Side-chain changes in a minibinder against a DUF1653 protein

The target is a DUF1653 domain-containing protein from an unclassified Cyanobacterium.

Target sequence: MSFFKPSEIVCLDNQNRSLYCEIIDVITQQNKCWVRPLMLVNFIQQDQYEKAVKNIDDLRHTSDLLWSTNCFRPVFDTEYITFCGQLPEFEFDDKKILTAKKTLRHFIQDLWLFNSK

Starting binder: NKKRRLLKLLKQLKEEFEEFFQDFIELVKSSKHKISEKRIKKFMKDNQEMFNFMEEEMIEALKAQ

Structure prediction before any mutation:
């Protein structure tokens, strides 16, 4: 059961963080998506109904993922456009790329641990 | 107890990593989109590093017990 297609933007949510990714390919028989991370949006809960953006981490040069299709939610165009506009212009920097990879790894570890319970 | 749970998670992580490689091999064979050898190698390397990171974190947690 796959309703995602290549180039679509999808999201993995865990706690108050949202990882936005682009679909590279879908493996329907195995229920997996190959995705490229774009950005991690960190939220702060303002009240029971609203969240505010704390910061956005640029993850465009980190690591592709293979992850269960069922974990992704679709992303509305207005949602993505809002956050994409807050990303700084990319600047190639080895330290920034290494930091971004560590950020991604911590998010994935936390997500994996949450789902393994 | 915490140690027993960590050992179970570590075993589960290793099993899922092996499944990940098998799933990826099948993806490359079945993909309608031509995927460059360079991208395939980067994908494999980066994900091996991710699993190594997660494994090391769990081993350190076991040593603290």

All structures and binding outcomes described here came from computer prediction, and none was measured.

1. With Ser30Gln applied to the binder's first helix, predicted binding was enhanced. The serine had made no lasting contact, whereas glutamine hydrogen-bonded to the target's Asp25 and Val26 backbone. Its longer side chain presumably brought a polar group within reach of that strand. This mutant became the working design.

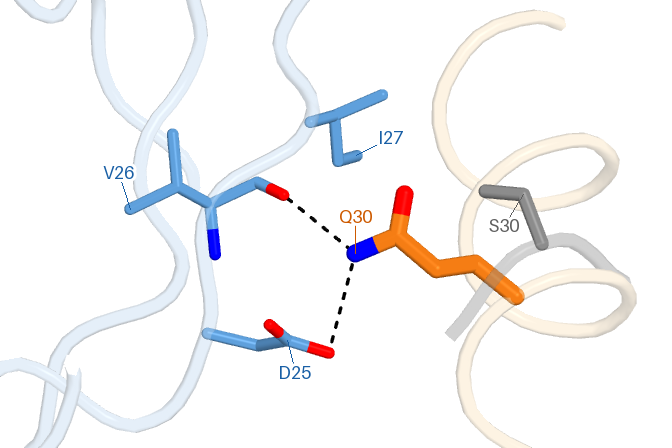
Ser30Gln beside target Asp25, Val26 and Ile27, with the old side chain gray, the new one orange and target residues blue. Dashes in these pictures mark polar contacts in a single prediction; only those that persist from model to model count as bonds in the text.

2. The mutant combining Ile40Met and Phe43Leu, in the second helix, was predicted to bind better. Met40 lay against the target's Trp34, as isoleucine had. Leu43 kept phenylalanine's contacts with target Trp34, Asp64 and Leu65 but gave up Leu66. Both remained hydrophobic, suiting this patch, though neither could be credited separately. Both were carried forward.

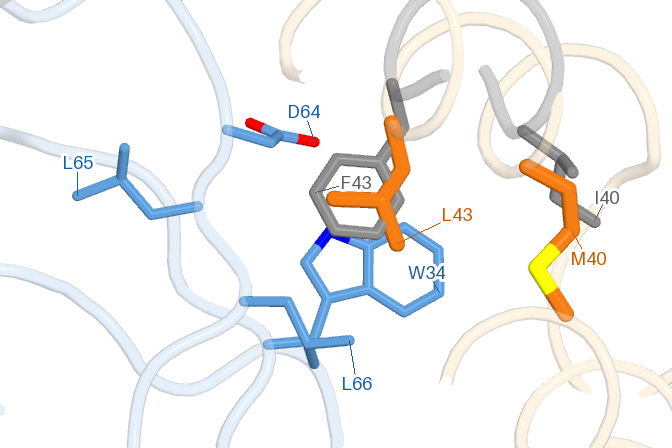
Ile40Met and Phe43Leu near target Trp34, Asp64, Leu65 and Leu66.

3. For Gln12Ile with Asn47Arg, predicted affinity fell far below the working design's. In the first helix, Gln12 had rested on the target's Trp112 and hydrogen-bonded to its Ser116; isoleucine did neither. In the second, Asn47 had grazed target residues 64 to 66, and arginine brushed only Leu66. Either change could have been responsible, and neither was kept.

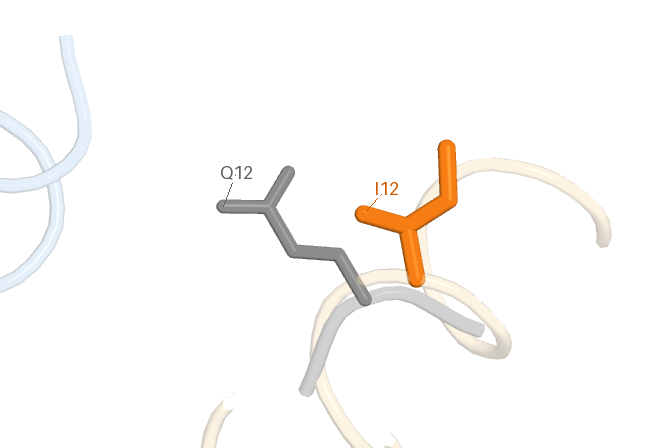
Gln12Ile, with the old binder laid onto the new pose and no target residue near enough to draw.

4. What Met50Leu did was boost predicted binding. Both side chains lay against the target's Arg105 and Ile108, so the local contacts did not explain the gain, though the less flexible leucine may have fitted more snugly. Farther away, binder Ser31 and Lys34 picked up polar bonds to target Asp25. The change joined the working design.

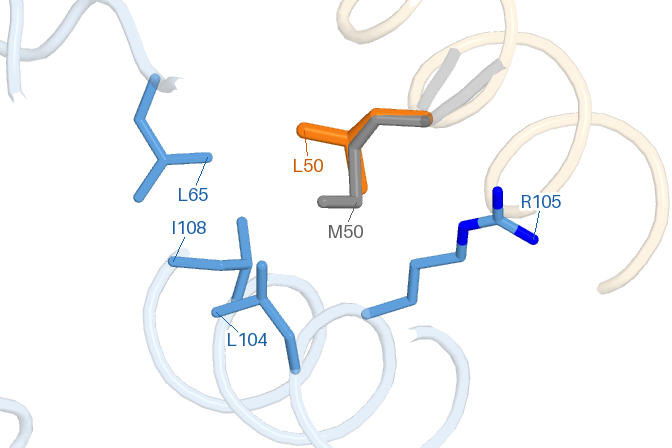
Met50Leu among target Leu65, Leu104, Arg105 and Ile108.

5. When Leu43Met was introduced, the working design remained the better predicted binder. Methionine still touched the target's Trp34 and Asp64 but exchanged Leu65 for Leu66, and the neighboring binder Asp46 shifted its hydrogen bond from the target's Asp64 backbone to Ser63. Leucine's branched end perhaps matched this site better, and it stayed.

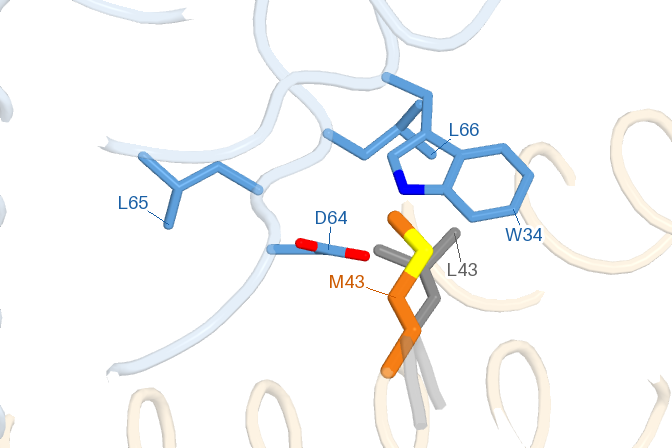
Leu43Met near target Trp34, Asp64, Leu65 and Leu66.

6. Leu43Val with Asp46Thr was flagged as probably binding far more loosely, and no reliable complex emerged. Valine would shorten the reach toward the target's Trp34 and Leu65. Threonine would remove a negative charge near target Asp64, but might also forfeit Asp46's contact with target Ser63 and its hydrogen bond to the Asp64 backbone. The pair was discarded.

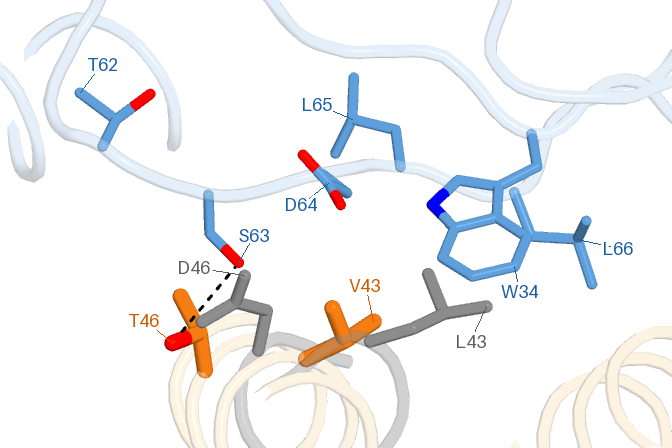
Leu43Val and Asp46Thr near target Trp34, Ser63, Asp64 and Leu65.

7. With Met54Thr, predicted binding was greatly reduced, and the binder could not be placed with confidence. Met54, in the second helix, had stretched across the target's Gln109 and Trp112. Threonine, being short, polar and less comfortable in helices, probably could not cover that surface. Methionine was retained.

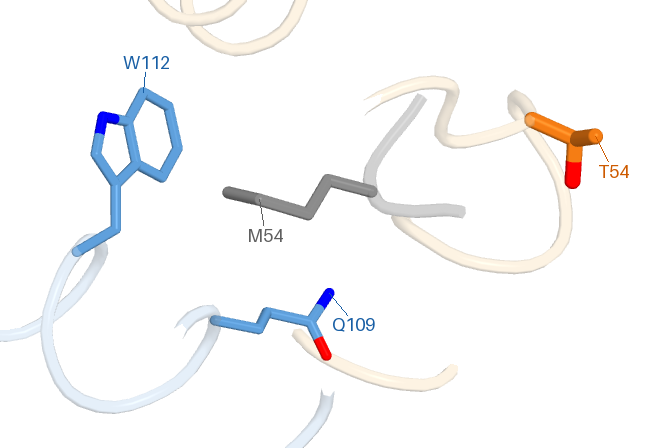
Met54Thr by target Gln109 and Trp112, with the mutant laid onto the earlier design's pose.

8. The mutant carrying Glu19Ile, Leu27Phe and Lys42Pro was predicted to bind much worse. In the first helix, Ile19 lost the salt bridge to the target's Lys32, and Phe27 kept contact with target Ile27 but not Trp34. Pro42 lost the hydrogen bond to the target's Thr62 backbone and may have distorted the second helix. With blame impossible to assign, all were dropped.

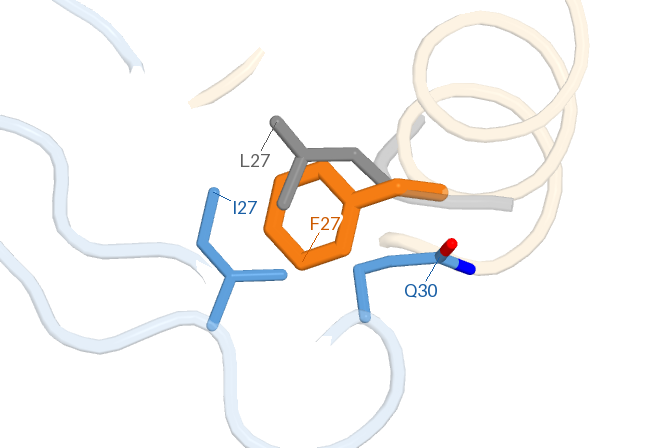
Leu27Phe near target Ile27 and Gln30, with the old binder laid onto the new pose.

9. For Phe20Lys, Gln30His and Lys42Ser together, computed affinity was greatly diminished. Position 20, in the first helix, traded a hydrophobic contact with the target's Leu66 for a lysine against its Trp67. His30 lacked glutamine's hydrogen bonds to target Asp25 and Val26, and Ser42 did not reach the target's Thr62. Any of these losses could have mattered, and the working design stood.

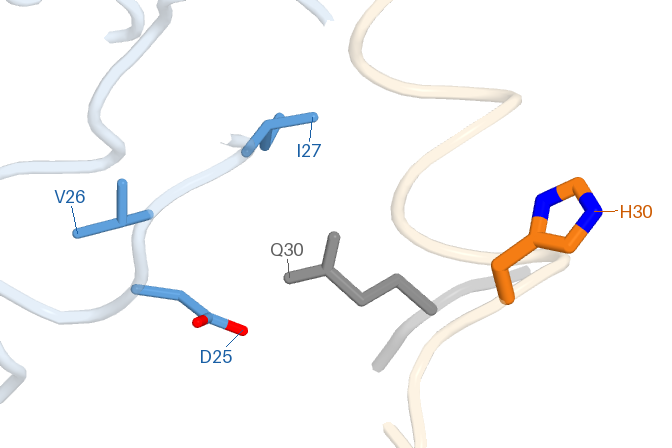
Gln30His beside target Asp25, Val26 and Ile27.

10. The effect of Arg39Gln with Leu43Ile was to reduce predicted binding. Arg39, in the second helix, had leaned on the target's Ile24 and Trp34 and formed a salt bridge with its Asp64, despite the like charge of target Arg36 nearby. Glutamine kept none of these contacts, while Ile43 lost target Leu65. Any relief from repulsion apparently did not compensate, and the pair was rejected.

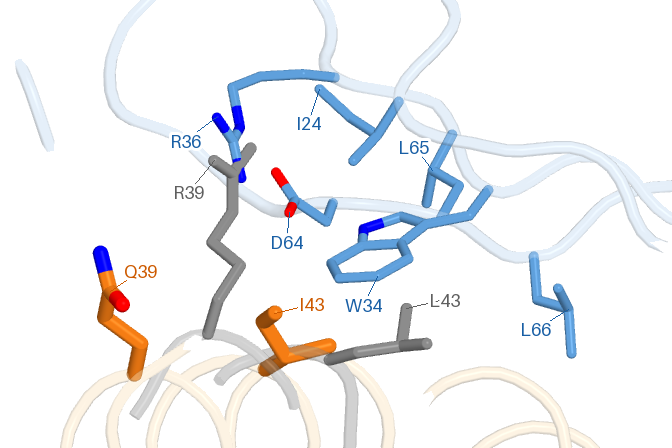
Arg39Gln and Leu43Ile near target Ile24, Trp34, Arg36, Asp64 and Leu65.

11. When Glu16Asp, Met40Ala and Asp46Asn went in, the working design was by far the better predicted binder, and the mutant had no dependable placement. Glu16, in the first helix, had hydrogen-bonded to the target's Trp112. Alanine would remove most of the side chain touching target Trp34, and asparagine would neutralize the residue beside target Ser63 and Asp64. Their effects could not be separated, and none was adopted.

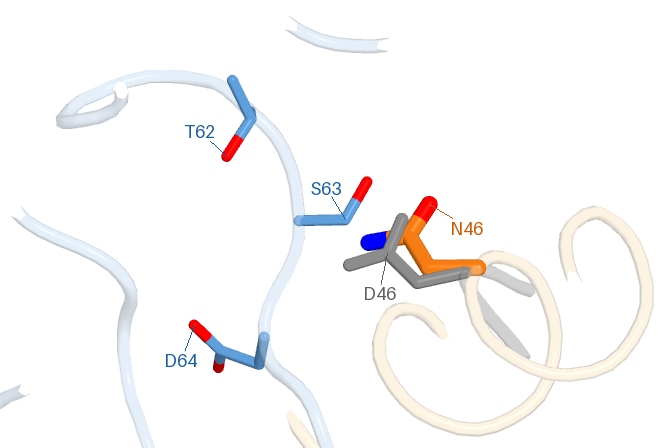
Asp46Asn beside target Thr62, Ser63 and Asp64.

12. Leu50Glu was marked as probably a far looser binder, with no trustworthy bound structure. Pairing with the target's Arg105 might have seemed possible, but leucine had also covered target Ile108. Burying a carboxylate against that hydrophobic side chain was likely costly. Leucine stayed.

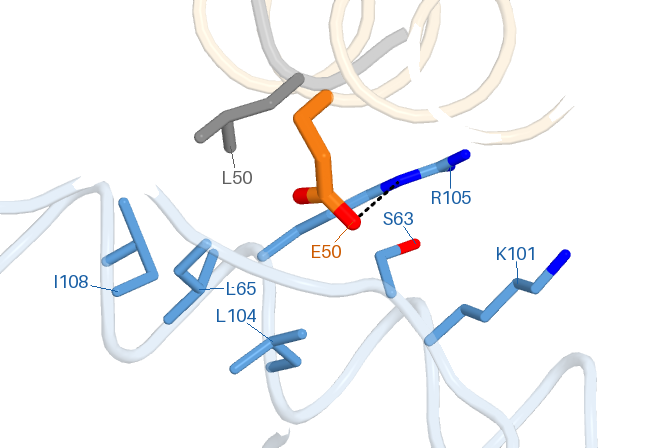
Leu50Glu among target Leu65, Lys101, Arg105 and Ile108.

13. With Leu9Glu, Glu16Asp and Leu27Val applied to the first helix, predicted binding was enhanced. Glu9 kept contact with the target's Leu113 but lost Trp112, while Asp16 touched and hydrogen-bonded to Trp112 as glutamate had. Val27 retained target Ile27 and Trp34 and added Leu66, and binder Asp23 gained a hydrogen bond to target Gln30. The smaller valine may have let the helix settle closer, although this mutant did not isolate it. All three changes entered the working design.

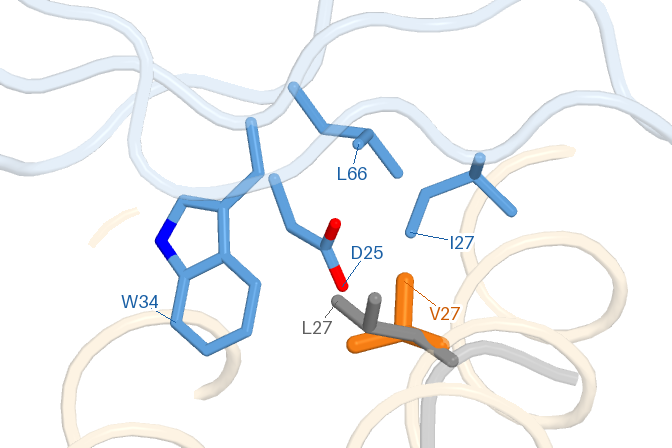
Leu27Val among target Asp25, Ile27, Trp34 and Leu66.

14. The Leu43Met mutant of this new working design was predicted to bind much worse. Methionine kept the target's Trp34, Asp64 and Leu65 and added Leu66, but binder Asp23 lost its contacts with target Gln30 and Leu66. The longer side chain possibly disturbed how the first helix sat. Touching more of the target locally was no guarantee of improvement, and leucine was kept.

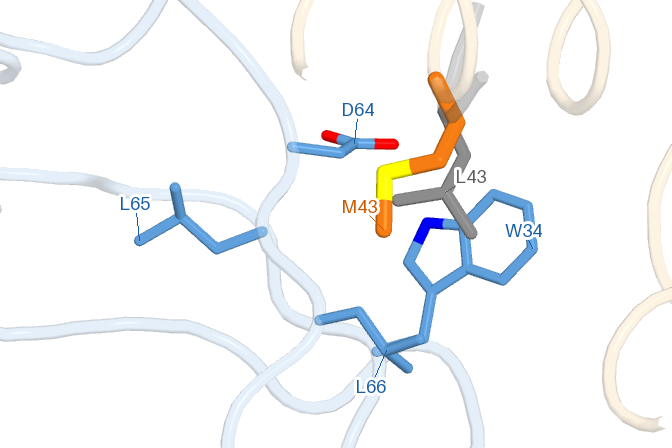
Leu43Met against target Trp34, Asp64, Leu65 and Leu66.

15. For Glu26Gln, Val27Ile and Leu50Glu, predicted affinity dropped sharply, leaving no credible complex. Binder Glu26 had touched the target's Gln30, and Val27 had nestled among target Ile27, Trp34 and Leu66. Since Leu50Glu had been enough for such a result in mutant 12, little could be learned about the two milder changes. None was carried forward.

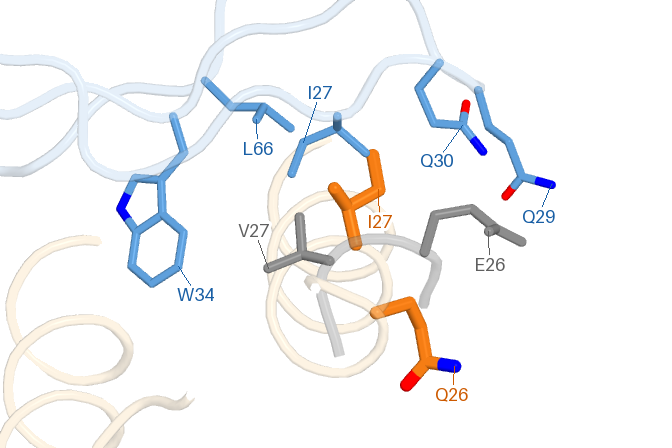
Glu26Gln and Val27Ile near target Ile27, Gln30, Trp34 and Leu66.

16. What Asn47Arg did alone was greatly reduce predicted binding, leaving the binder's placement uncertain. Asparagine had only skimmed the target's Asp64, Leu65 and Leu66, so lost contacts hardly explained this. A long, charged arginine may have crowded the site, which would also fit mutant 3. Asparagine remained.

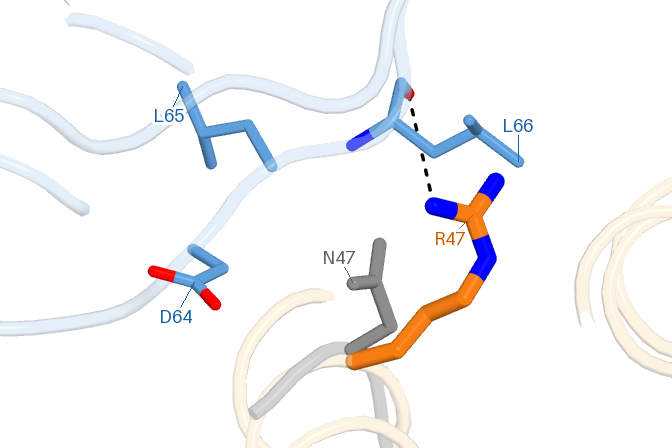
Asn47Arg beside target Asp64, Leu65 and Leu66.

17. When Met54Asn was tried, the working design stayed far ahead in predicted binding, and no convincing complex was found. Like threonine, asparagine put a short polar group where methionine had spanned the target's Gln109 and Trp112. Together these mutants suggested a need for hydrophobic reach, and methionine stayed.

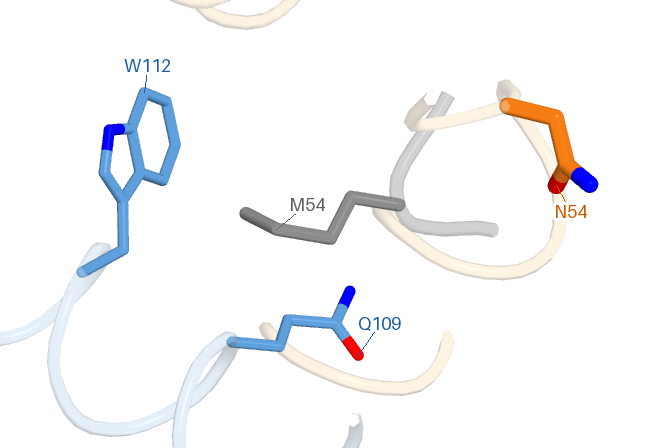
Asparagine replacing Met54 by target Gln109 and Trp112, with the mutant laid onto the earlier design's pose.

18. Leu50Glu, made alone in the current working design, was flagged as probably binding far more weakly, again without a dependable bound arrangement. The changes in the first helix had evidently not made a negative charge tolerable against the target's Ile108, even with its Arg105 alongside. The mutant was set aside.

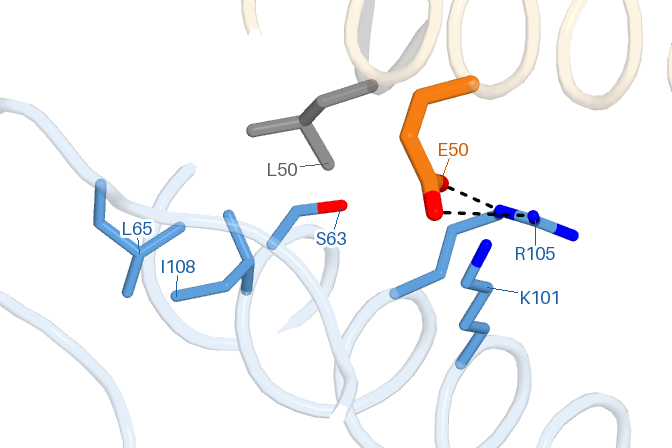
Leu50Glu near target Ser63, Leu65, Lys101, Arg105 and Ile108.

19. With Glu9Leu and Asp16Glu applied, predicted binding was roughly maintained. Leu9 regained the target's Trp112 alongside Leu113, and Glu16 made the same contacts with Trp112 as aspartate. Because this reversed two changes from mutant 13 at no clear cost, Leu27Val was the likely source of that gain. The working design was left unchanged.

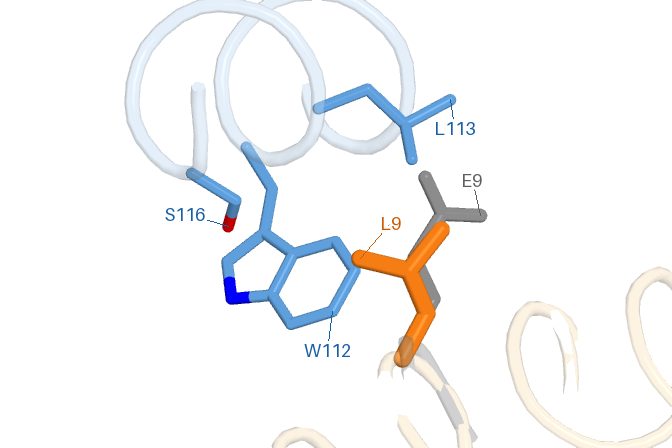
Glu9Leu near target Trp112, Leu113 and Ser116.

The best design overall was mutant 13, carrying Leu9Glu, Glu16Asp, Leu27Val, Ser30Gln, Ile40Met, Phe43Leu and Met50Leu. It was predicted to bind far better than the starting binder, with a confidently modelled interface.

Final binder: NKKRRLLKELKQLKEDFEEFFQDFIEVVKQSKHKISEKRMKKLMKDNQELFNFMEEEMIEALKAQ

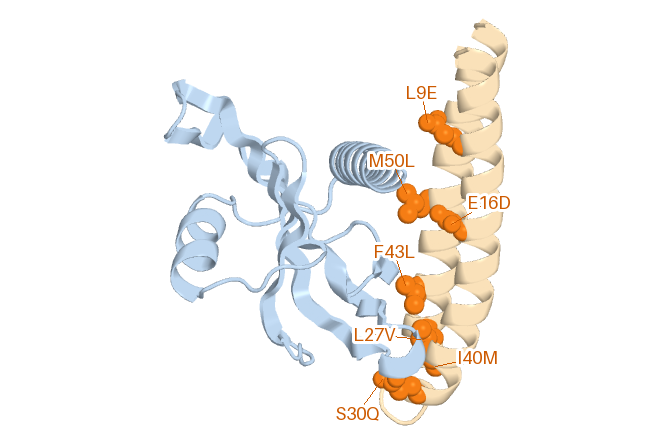
The final complex, with the target pale blue, the binder pale orange and side chains differing from the start as orange spheres.

The predictions favored well-fitted hydrophobic side chains on two target surfaces. On the strands around Trp34 and Leu66, they favored valine at binder position 27 and leucine at 43, accompanied by Phe20 and Met40. On the helix bearing Ile108 and Trp112, they favored leucine at binder position 50 and methionine at 54. Binder positions 9 and 16 were more forgiving, accepting leucine or glutamate at 9 and either acidic residue at 16.

Around these surfaces, the predictions favored glutamine at binder position 30, long enough to hydrogen-bond to the target's Asp25 and Val26 backbone. The best design also kept binder Glu19 paired with target Lys32, and binder Arg39, Lys42 and Asp46 along the target's 62 to 64 loop, though none was changed alone. The predictions argued against methionine at binder position 43, arginine at 47, glutamate at 50 and short polar residues at 54.